# Side-chain changes in a minibinder against a Nocardioides Ltp family lipoprotein

The site on this Nocardioides Ltp family lipoprotein poses a mixed chemical problem. Tyrosines and methionines offer nonpolar surface, but they lie among serines, glutamines and aspartates, whose polar groups need partners when water is displaced. All structures and binding effects here are computed, and none is measured.

Target sequence: MTASQENAIKSAESYLDMSGFSRQGLIDQLSSQYGDDYPRADAIFAVNHLDVDWNAEAVESAESYLDMSGFSRQGLIDQLSSQYGDQYTVAQATYAANKVGL

Starting binder, a helical protein of 77 residues: MTLQELFEALKKAIAEQSDDPDKGIELREAAHALEVEARRTGEGTADDWKLLGKSYKLLGMFEYALHQIDEAKKAAQ

Folding the sequences together gives this model.
Amino acid sequence: MTASQENAIKSAESYLDMSGFSRQGLIDQLSSQYGDDYPRADAIFAVNHLDVDWNAEAVESAESYLDMSGFSRQGLIDQLSSQYGDQYTVAQATYAANKVGL
Amino acid sequence: MTLQELFEALKKAIAEQSDDPDKGIELREAAHALEVEARRTGEGTADDWKLLGKSYKLLGMFEYALHQIDEAKKAAQ
């Protein structure tokens, strides 16, 4: 692994400890100029390397949203799965909605 | 600014969150400033990291809400 790849992995682990992230949302956070500005290939490498349980992340995100606001079932699924929201897959967002009792 | 000052600034930005796009930018900037300083100093507390996690979810809610407003405007054309 390159030093950049190793550092991207460390950053990805830190983000996952702070908050729930989808796969695409984490890649975007690592590679955005308003985040860590890693080369996108290194962000993708880091996220793939970690073999994350994205259903578990989606549940964590759903719990965070419900702590902050009320959501209908479909509203929460839409927030979690929109490319303008959290970018989970619809299956992951649906799993999370079921787990949090919506 | 110190970590404590950045923490309080982020708390204020969260409390002032609204539909105004300028407030979303302020929230993003406050979160980034705390994150950078906490990483730079190595002195970020558990409370700092929890507040940052909350901020990331609020930013996601805000970005999605702005998209929904834009879609409603297009549908009205």

Each mutant is built on the best design so far, the incumbent, and compared with it.

## Helices 2 and 3 of the binder

The first mutant combines E35D, L52V and L58I. Binder Glu35, in helix 2, hydrogen-bonds to target Tyr15, while Leu52 and Leu58, in helix 3, rest on target Met18 and Met68, respectively. With these changes, the binder likely ranks below the incumbent. No reliable bound arrangement emerges, and the loss cannot be assigned to one change.

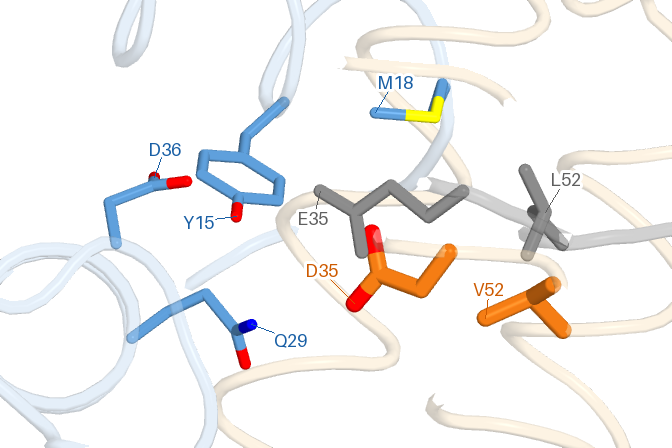
E35D and L52V overlaid on the earlier pose near target Tyr15, Met18, Gln29 and Asp36, with old side chains gray, new ones orange and target residues blue. The close-ups each come from a single predicted structure, whose polar contacts are dashed; only those that persist from model to model count as bonds in the text.

K54L, M61H and Y64K all alter helix 3. Lys54 contacts target Met68, Met61 contacts target Tyr65 and Phe71, and Tyr64 lies against target Asp78, Gln79, Ser82 and Tyr84. The model suggests that the combination leaves affinity lower than before. The binder's placement is uncertain, and lost nonpolar packing is one possible cause.

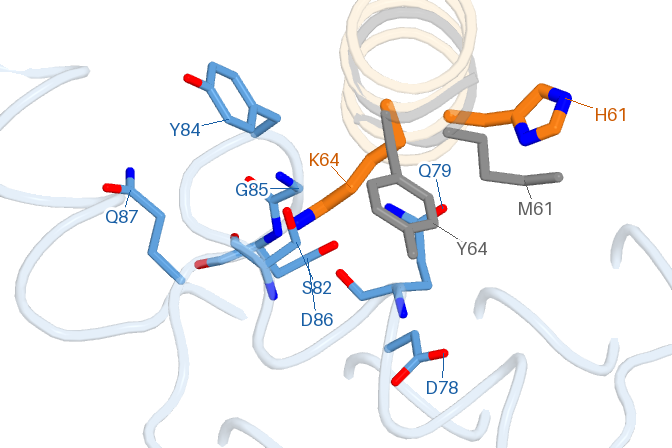
Y64K and M61H overlaid on the earlier pose near target Asp78, Gln79, Ser82 and Tyr84.

E63R replaces a helix 3 glutamate that only grazes target Tyr84. What this variant does to predicted binding is improve it greatly, and it becomes the incumbent. Arg63 lies against Tyr84 and hydrogen-bonds to the backbone of target Gln83, while binder Ile25 and Glu29 gain contact with target Tyr34. Arginine probably suits this spot because it can both cover a ring and donate to a backbone carbonyl.

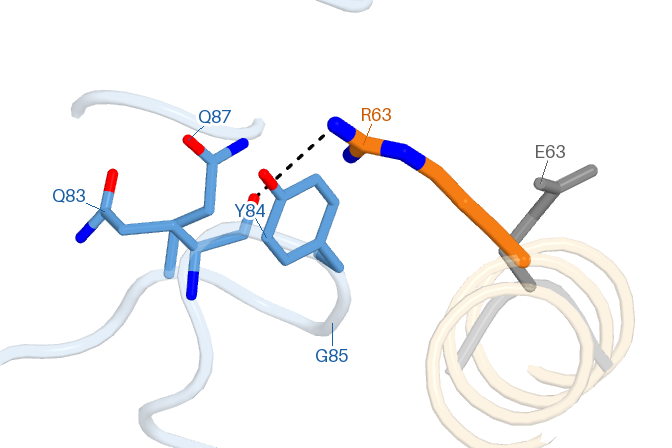
E63R beside target Gln83, Tyr84, Gly85 and Gln87.

## Around target Tyr15, Met18 and Tyr84

E35F removes a glutamate that hydrogen-bonds to target Tyr15, touches target Met18 and sits near the like charge of target Asp36. Put simply, the change is predicted to make this binder stick much less tightly. Phe35 covers target Ser14, Tyr15 and Met18, but binder Ile25 leaves target Tyr34 and Arg28 loses its bond to target Gln29. In this background, the added packing apparently does not repay the lost interactions.

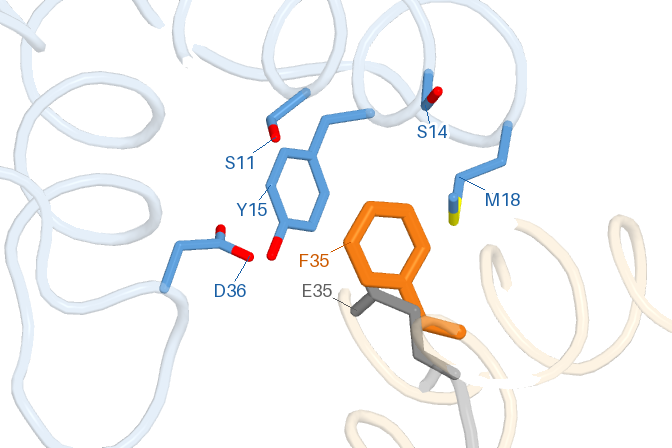
E35F near target Ser11, Ser14, Tyr15, Met18 and Asp36.

L52V, now alone, shortens the leucine resting on target Met18. With it, the binder is expected to grip the target far worse. The complex has no dependable pose. Valine may fall short of the methionine, and its branching near the backbone also suits a helix less well.

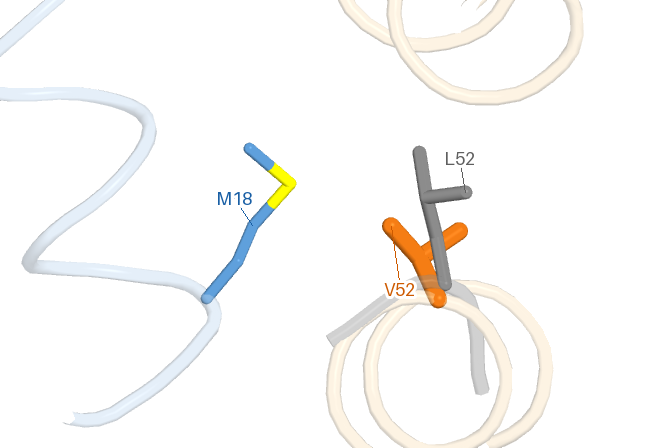
L52V beside target Met18.

The next mutant carries L52T, M61L and R63E. Leu52 meets target Met18, Met61 meets target Tyr65 and Phe71, and Arg63 engages target Gln83 and Tyr84. Should these changes be made, predicted recognition deteriorates sharply. The new contacts are unresolved. Reverting Arg63 and shortening Leu52 are both plausible causes, so M61L cannot be judged.

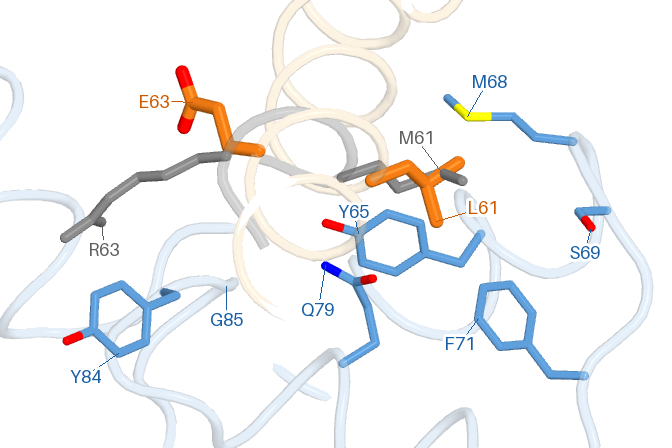
M61L and R63E near target Tyr65, Phe71, Gln79 and Tyr84.

K54H, L58F and Y64L come next. Lys54 forms a salt bridge with target Asp67 and shares target Met68 with Leu58, while Tyr64 spans the patch around target Tyr84. With all three, the binder likely ranks far below the incumbent. No trustworthy pose results. Mostly neutral histidine would weaken the salt bridge, but the other changes may matter as much.

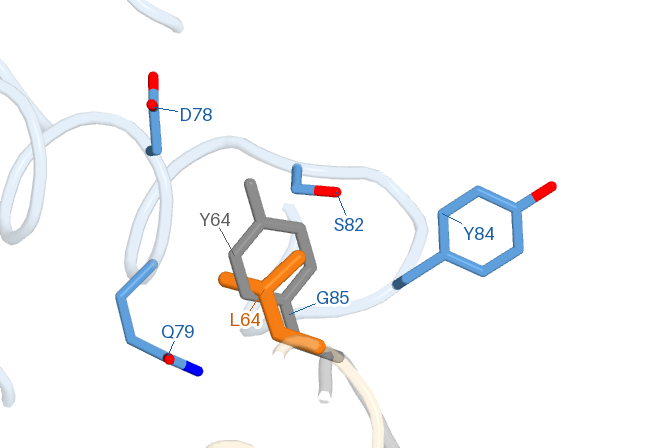
Y64L near target Asp78, Gln79, Ser82, Tyr84 and Gly85.

E35D alone keeps the charge but shortens the side chain bonded to target Tyr15. The model suggests that it leaves affinity lower than before. Asp35 hardly reaches target Tyr15 or Met18, and the hydrogen bond is gone. An acid here seems useful only if it is long enough to meet the tyrosine.

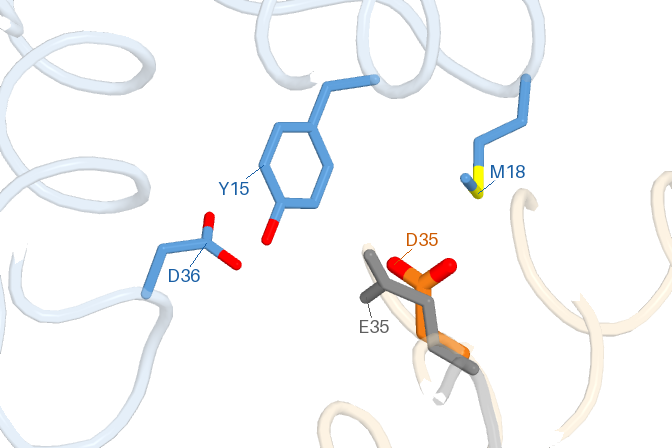
E35D near target Tyr15, Met18 and Asp36.

## The central polar contacts and their flanks

E35D is then joined by K54H and K57H. Besides the Glu35 bond to target Tyr15 and the Lys54 bridge to target Asp67, this involves Lys57 of helix 3, which bonds to target Ser61 and the Gly20 backbone and pairs with target Asp86. The computed effect on binding is a large reduction. The binder finds no convincing position, perhaps because histidine has neither lysine's reach nor its steady charge.

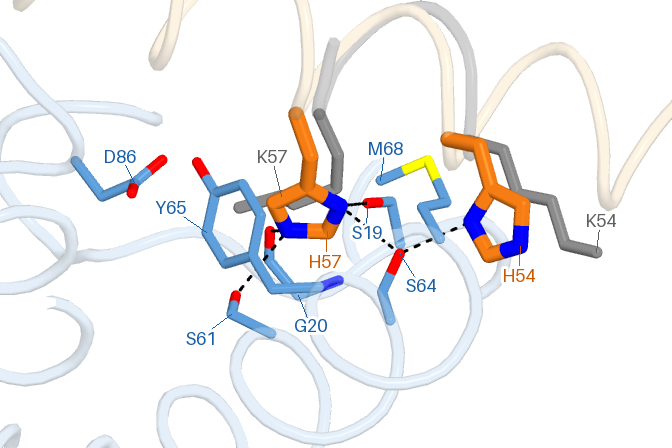
K57H and K54H near target Gly20, Ser61, Met68 and Asp86.

I25V, H32Y and Y64K alter both contacting helices. In helix 2, Ile25 touches target Tyr34 and His32 hydrogen-bonds to target Asp36; in helix 3, Tyr64 adjoins target Tyr84. Put simply, the set is predicted to make the binder stick much less tightly. Its docking is uncertain. Every mutant lacking Tyr64 fares worse, although none tests that loss alone.

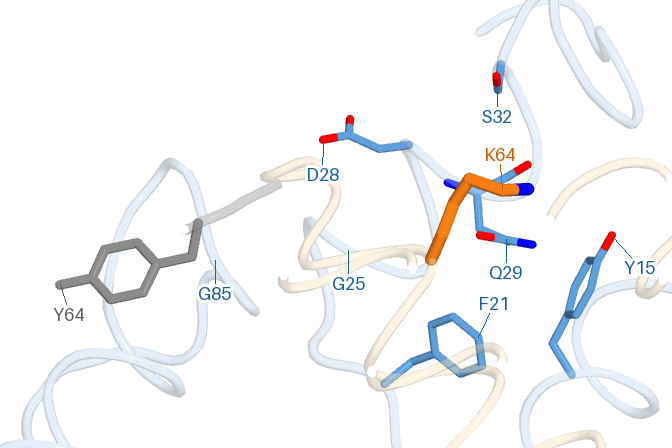
Y64K overlaid on the earlier pose, with target residues including Tyr15, Phe21, Gln29 and Gly85.

L58V trims the leucine lying on target Met68. With this change, the modelled binder grips the target far worse. Val58 scarcely meets the methionine, and binder Phe7 loses contact with it too. As at position 52, leucine's extra length probably matters.

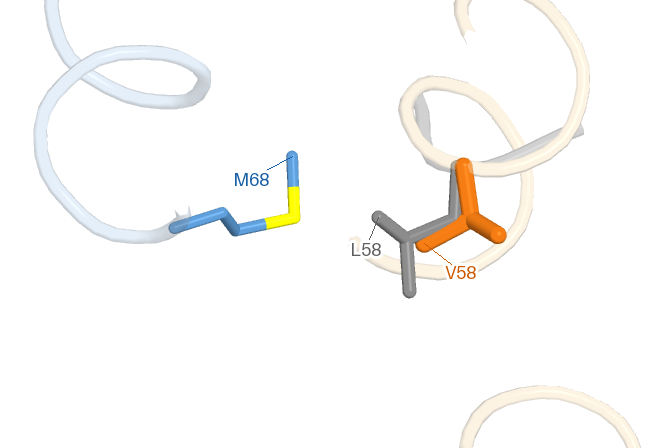
L58V beside target Met68.

R39Q, W49Q and G53F are combined. Arg39 in helix 2 hydrogen-bonds to target Ser14; in helix 3, Trp49 rests on target Met18, and Gly53 skims target Met18 and Ser19. Should all three be made, recognition is expected to deteriorate severely. No binding mode is well supported. Losing the tryptophan surface or crowding a ring into glycine's place could each contribute.

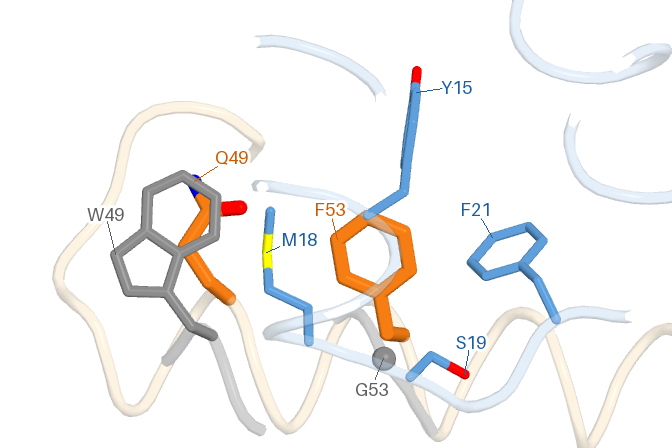
G53F and W49Q near target Tyr15, Met18, Ser19 and Phe21.

E29L, Y56A and R63Y follow. Glu29 in helix 2 touches target Tyr34, Tyr56 in helix 3 covers target Tyr15, Met18 and Gln29, and Arg63 engages target Gln83 and Tyr84. With these changes, the binder likely ranks far below the incumbent. Its pose is undetermined. Alanine would leave much of Tyr56's space empty, though the changes are not separated.

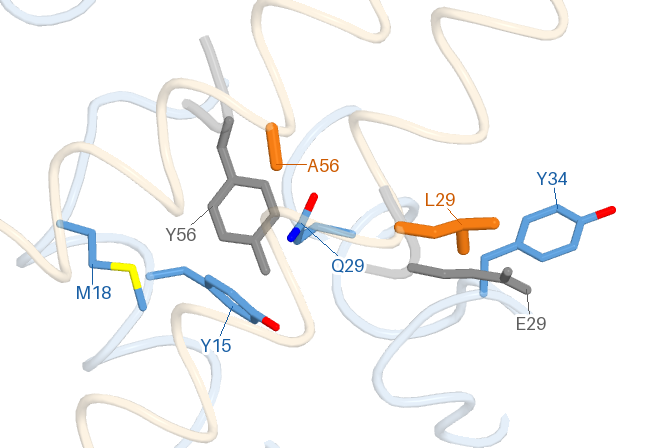
E29L and Y56A overlaid on the earlier pose near target Tyr15, Met18, Gln29 and Tyr34.

G60S adds a small side chain in helix 3, where glycine only brushes target Tyr65, Gln79, Tyr84 and Gly85. The model suggests that it leaves affinity higher than before, and it joins E63R in the incumbent. Ser60 hydrogen-bonds to target Tyr65 and Asp86 and to the backbone of target Gly85 and Asp86. The hydroxyl appears to satisfy nearby polar groups while taking little room.

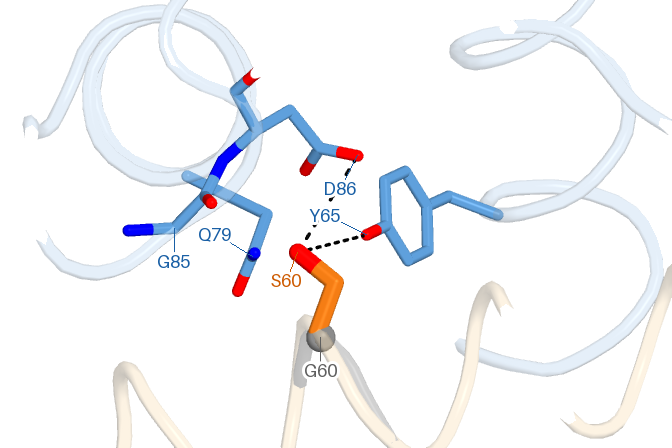
G60S among target Tyr65, Gln79, Gly85 and Asp86.

H32T replaces a histidine that lies against target Gly35 and Asp36 and bonds to the Gly35 backbone. What this variant does to predicted binding is reduce it. Thr32 bonds instead to target Gln29 and the Tyr34 backbone, but no longer covers Asp36. The new bonds seem not to make up for the ring's broader fit against this loop.

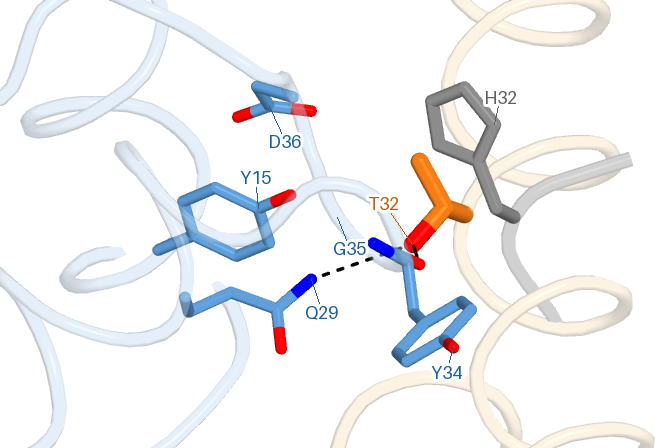
H32T near target Gln29, Tyr34, Gly35 and Asp36.

K57S removes the lysine that links target Gly20, Ser61 and Asp86. Put simply, it is predicted to make the binder stick far less tightly. Ser57 bonds to target Ser64 and keeps a backbone bond to target Tyr65, but the salt bridge and the Gly20 and Ser61 bonds disappear. Length and positive charge probably both count here.

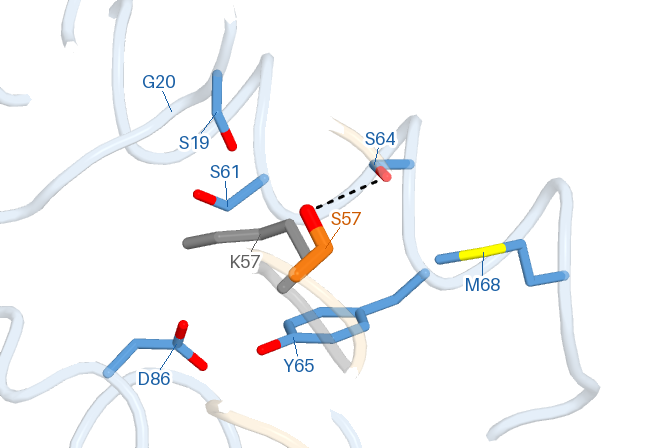
K57S near target Gly20, Ser61, Ser64, Tyr65 and Asp86.

## Beside the target's tyrosines

E35I replaces the glutamate bonded to target Tyr15. With it, the binder is computed to grip the target far worse. Ile35 contacts target Tyr15 and Met18, and binder Arg39 gains a salt bridge to target Asp36. These gains apparently fail to offset the lost hydrogen bond in this background.

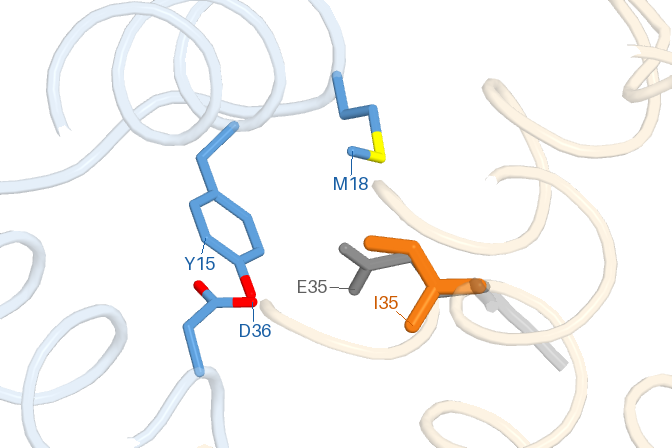
E35I near target Tyr15, Met18 and Asp36.

H67I changes a helix 3 histidine that leans on target Tyr84. Should it be made, predicted recognition deteriorates greatly. Ile67 still touches Tyr84, while binder Arg63 shifts its backbone bond from target Gln83 to Gly85. A flat ring may suit the tyrosine better, but the contacts do not explain so large a loss.

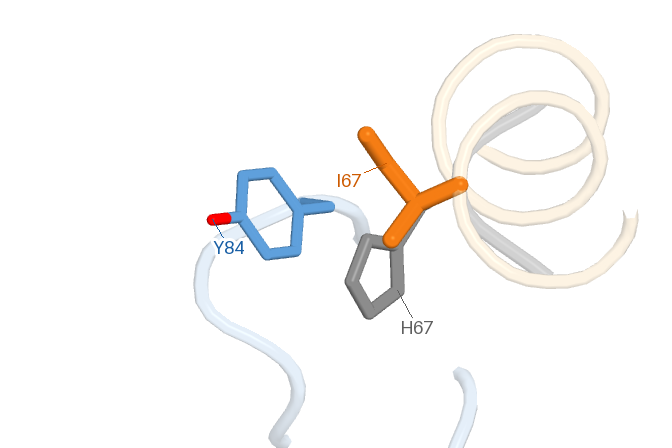
H67I beside target Tyr84.

E29K, E35F and G44A are made together. Glu29 touches target Tyr34, Glu35 bonds to target Tyr15 near Asp36, and Gly44, in a loop, has no persistent target contact. With these changes, the binder likely ranks above the incumbent, and all three are kept. Lys29 stays on Tyr34, Phe35 covers target Ser14, Tyr15 and Met18, and Ala44 remains off the interface. Binder His32 and Arg39 gain bonds to target Asp36 and Ser11, respectively.

Shedding negative charge may help against this acidic target. However, E35F alone was strongly unfavorable before Ser60 was present, so its effect may depend on context, and no single change can take the credit.

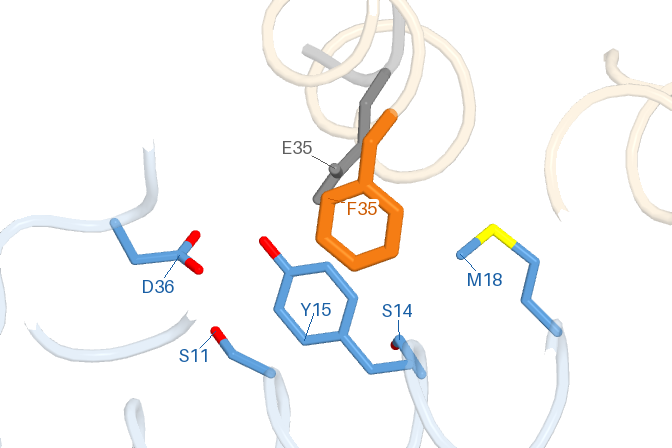
E35F near target Ser11, Ser14, Tyr15, Met18 and Asp36.

## What the target wants

The best design overall carries E29K, E35F, G44A, G60S and E63R. It is predicted to bind far better than the start, and its interface is modelled with confidence.

Final sequence: MTLQELFEALKKAIAEQSDDPDKGIELRKAAHALFVEARRTGEATADDWKLLGKSYKLLSMFRYALHQIDEAKKAAQ

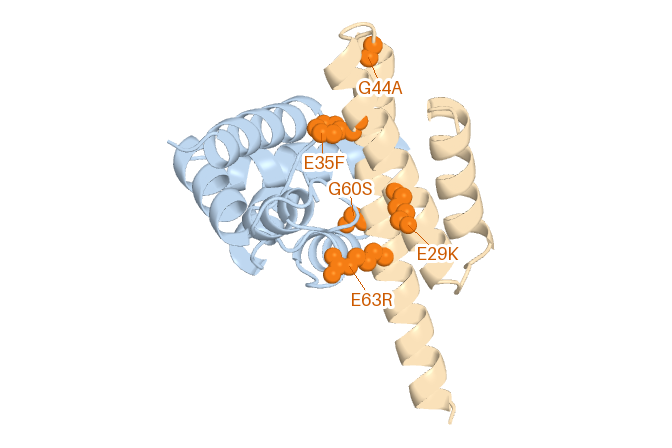
The whole final complex, with the target pale blue, the binder pale orange and side chains that differ from the start as orange spheres.

On binder helix 3, the predictions favor full-length leucines at 52 and 58 against target Met18 and Met68. They also favor a long cation at 57 reaching target Asp86, a small hydroxyl at 60, and Arg63 and His67 beside target Tyr84. Trp49, Lys54, Tyr56, Met61 and Tyr64 supply further contacts and appear worth keeping, although they were changed only in combinations.

On helix 2, the predictions favor His32 against the target loop bearing Gly35 and Asp36. Position 35 takes a glutamate that reaches target Tyr15, or phenylalanine in the company of Lys29, Ala44 and Ser60. They disfavor aspartate or isoleucine at 35, shortening the leucines or Lys57, and trading either interface histidine for the branched side chains tested.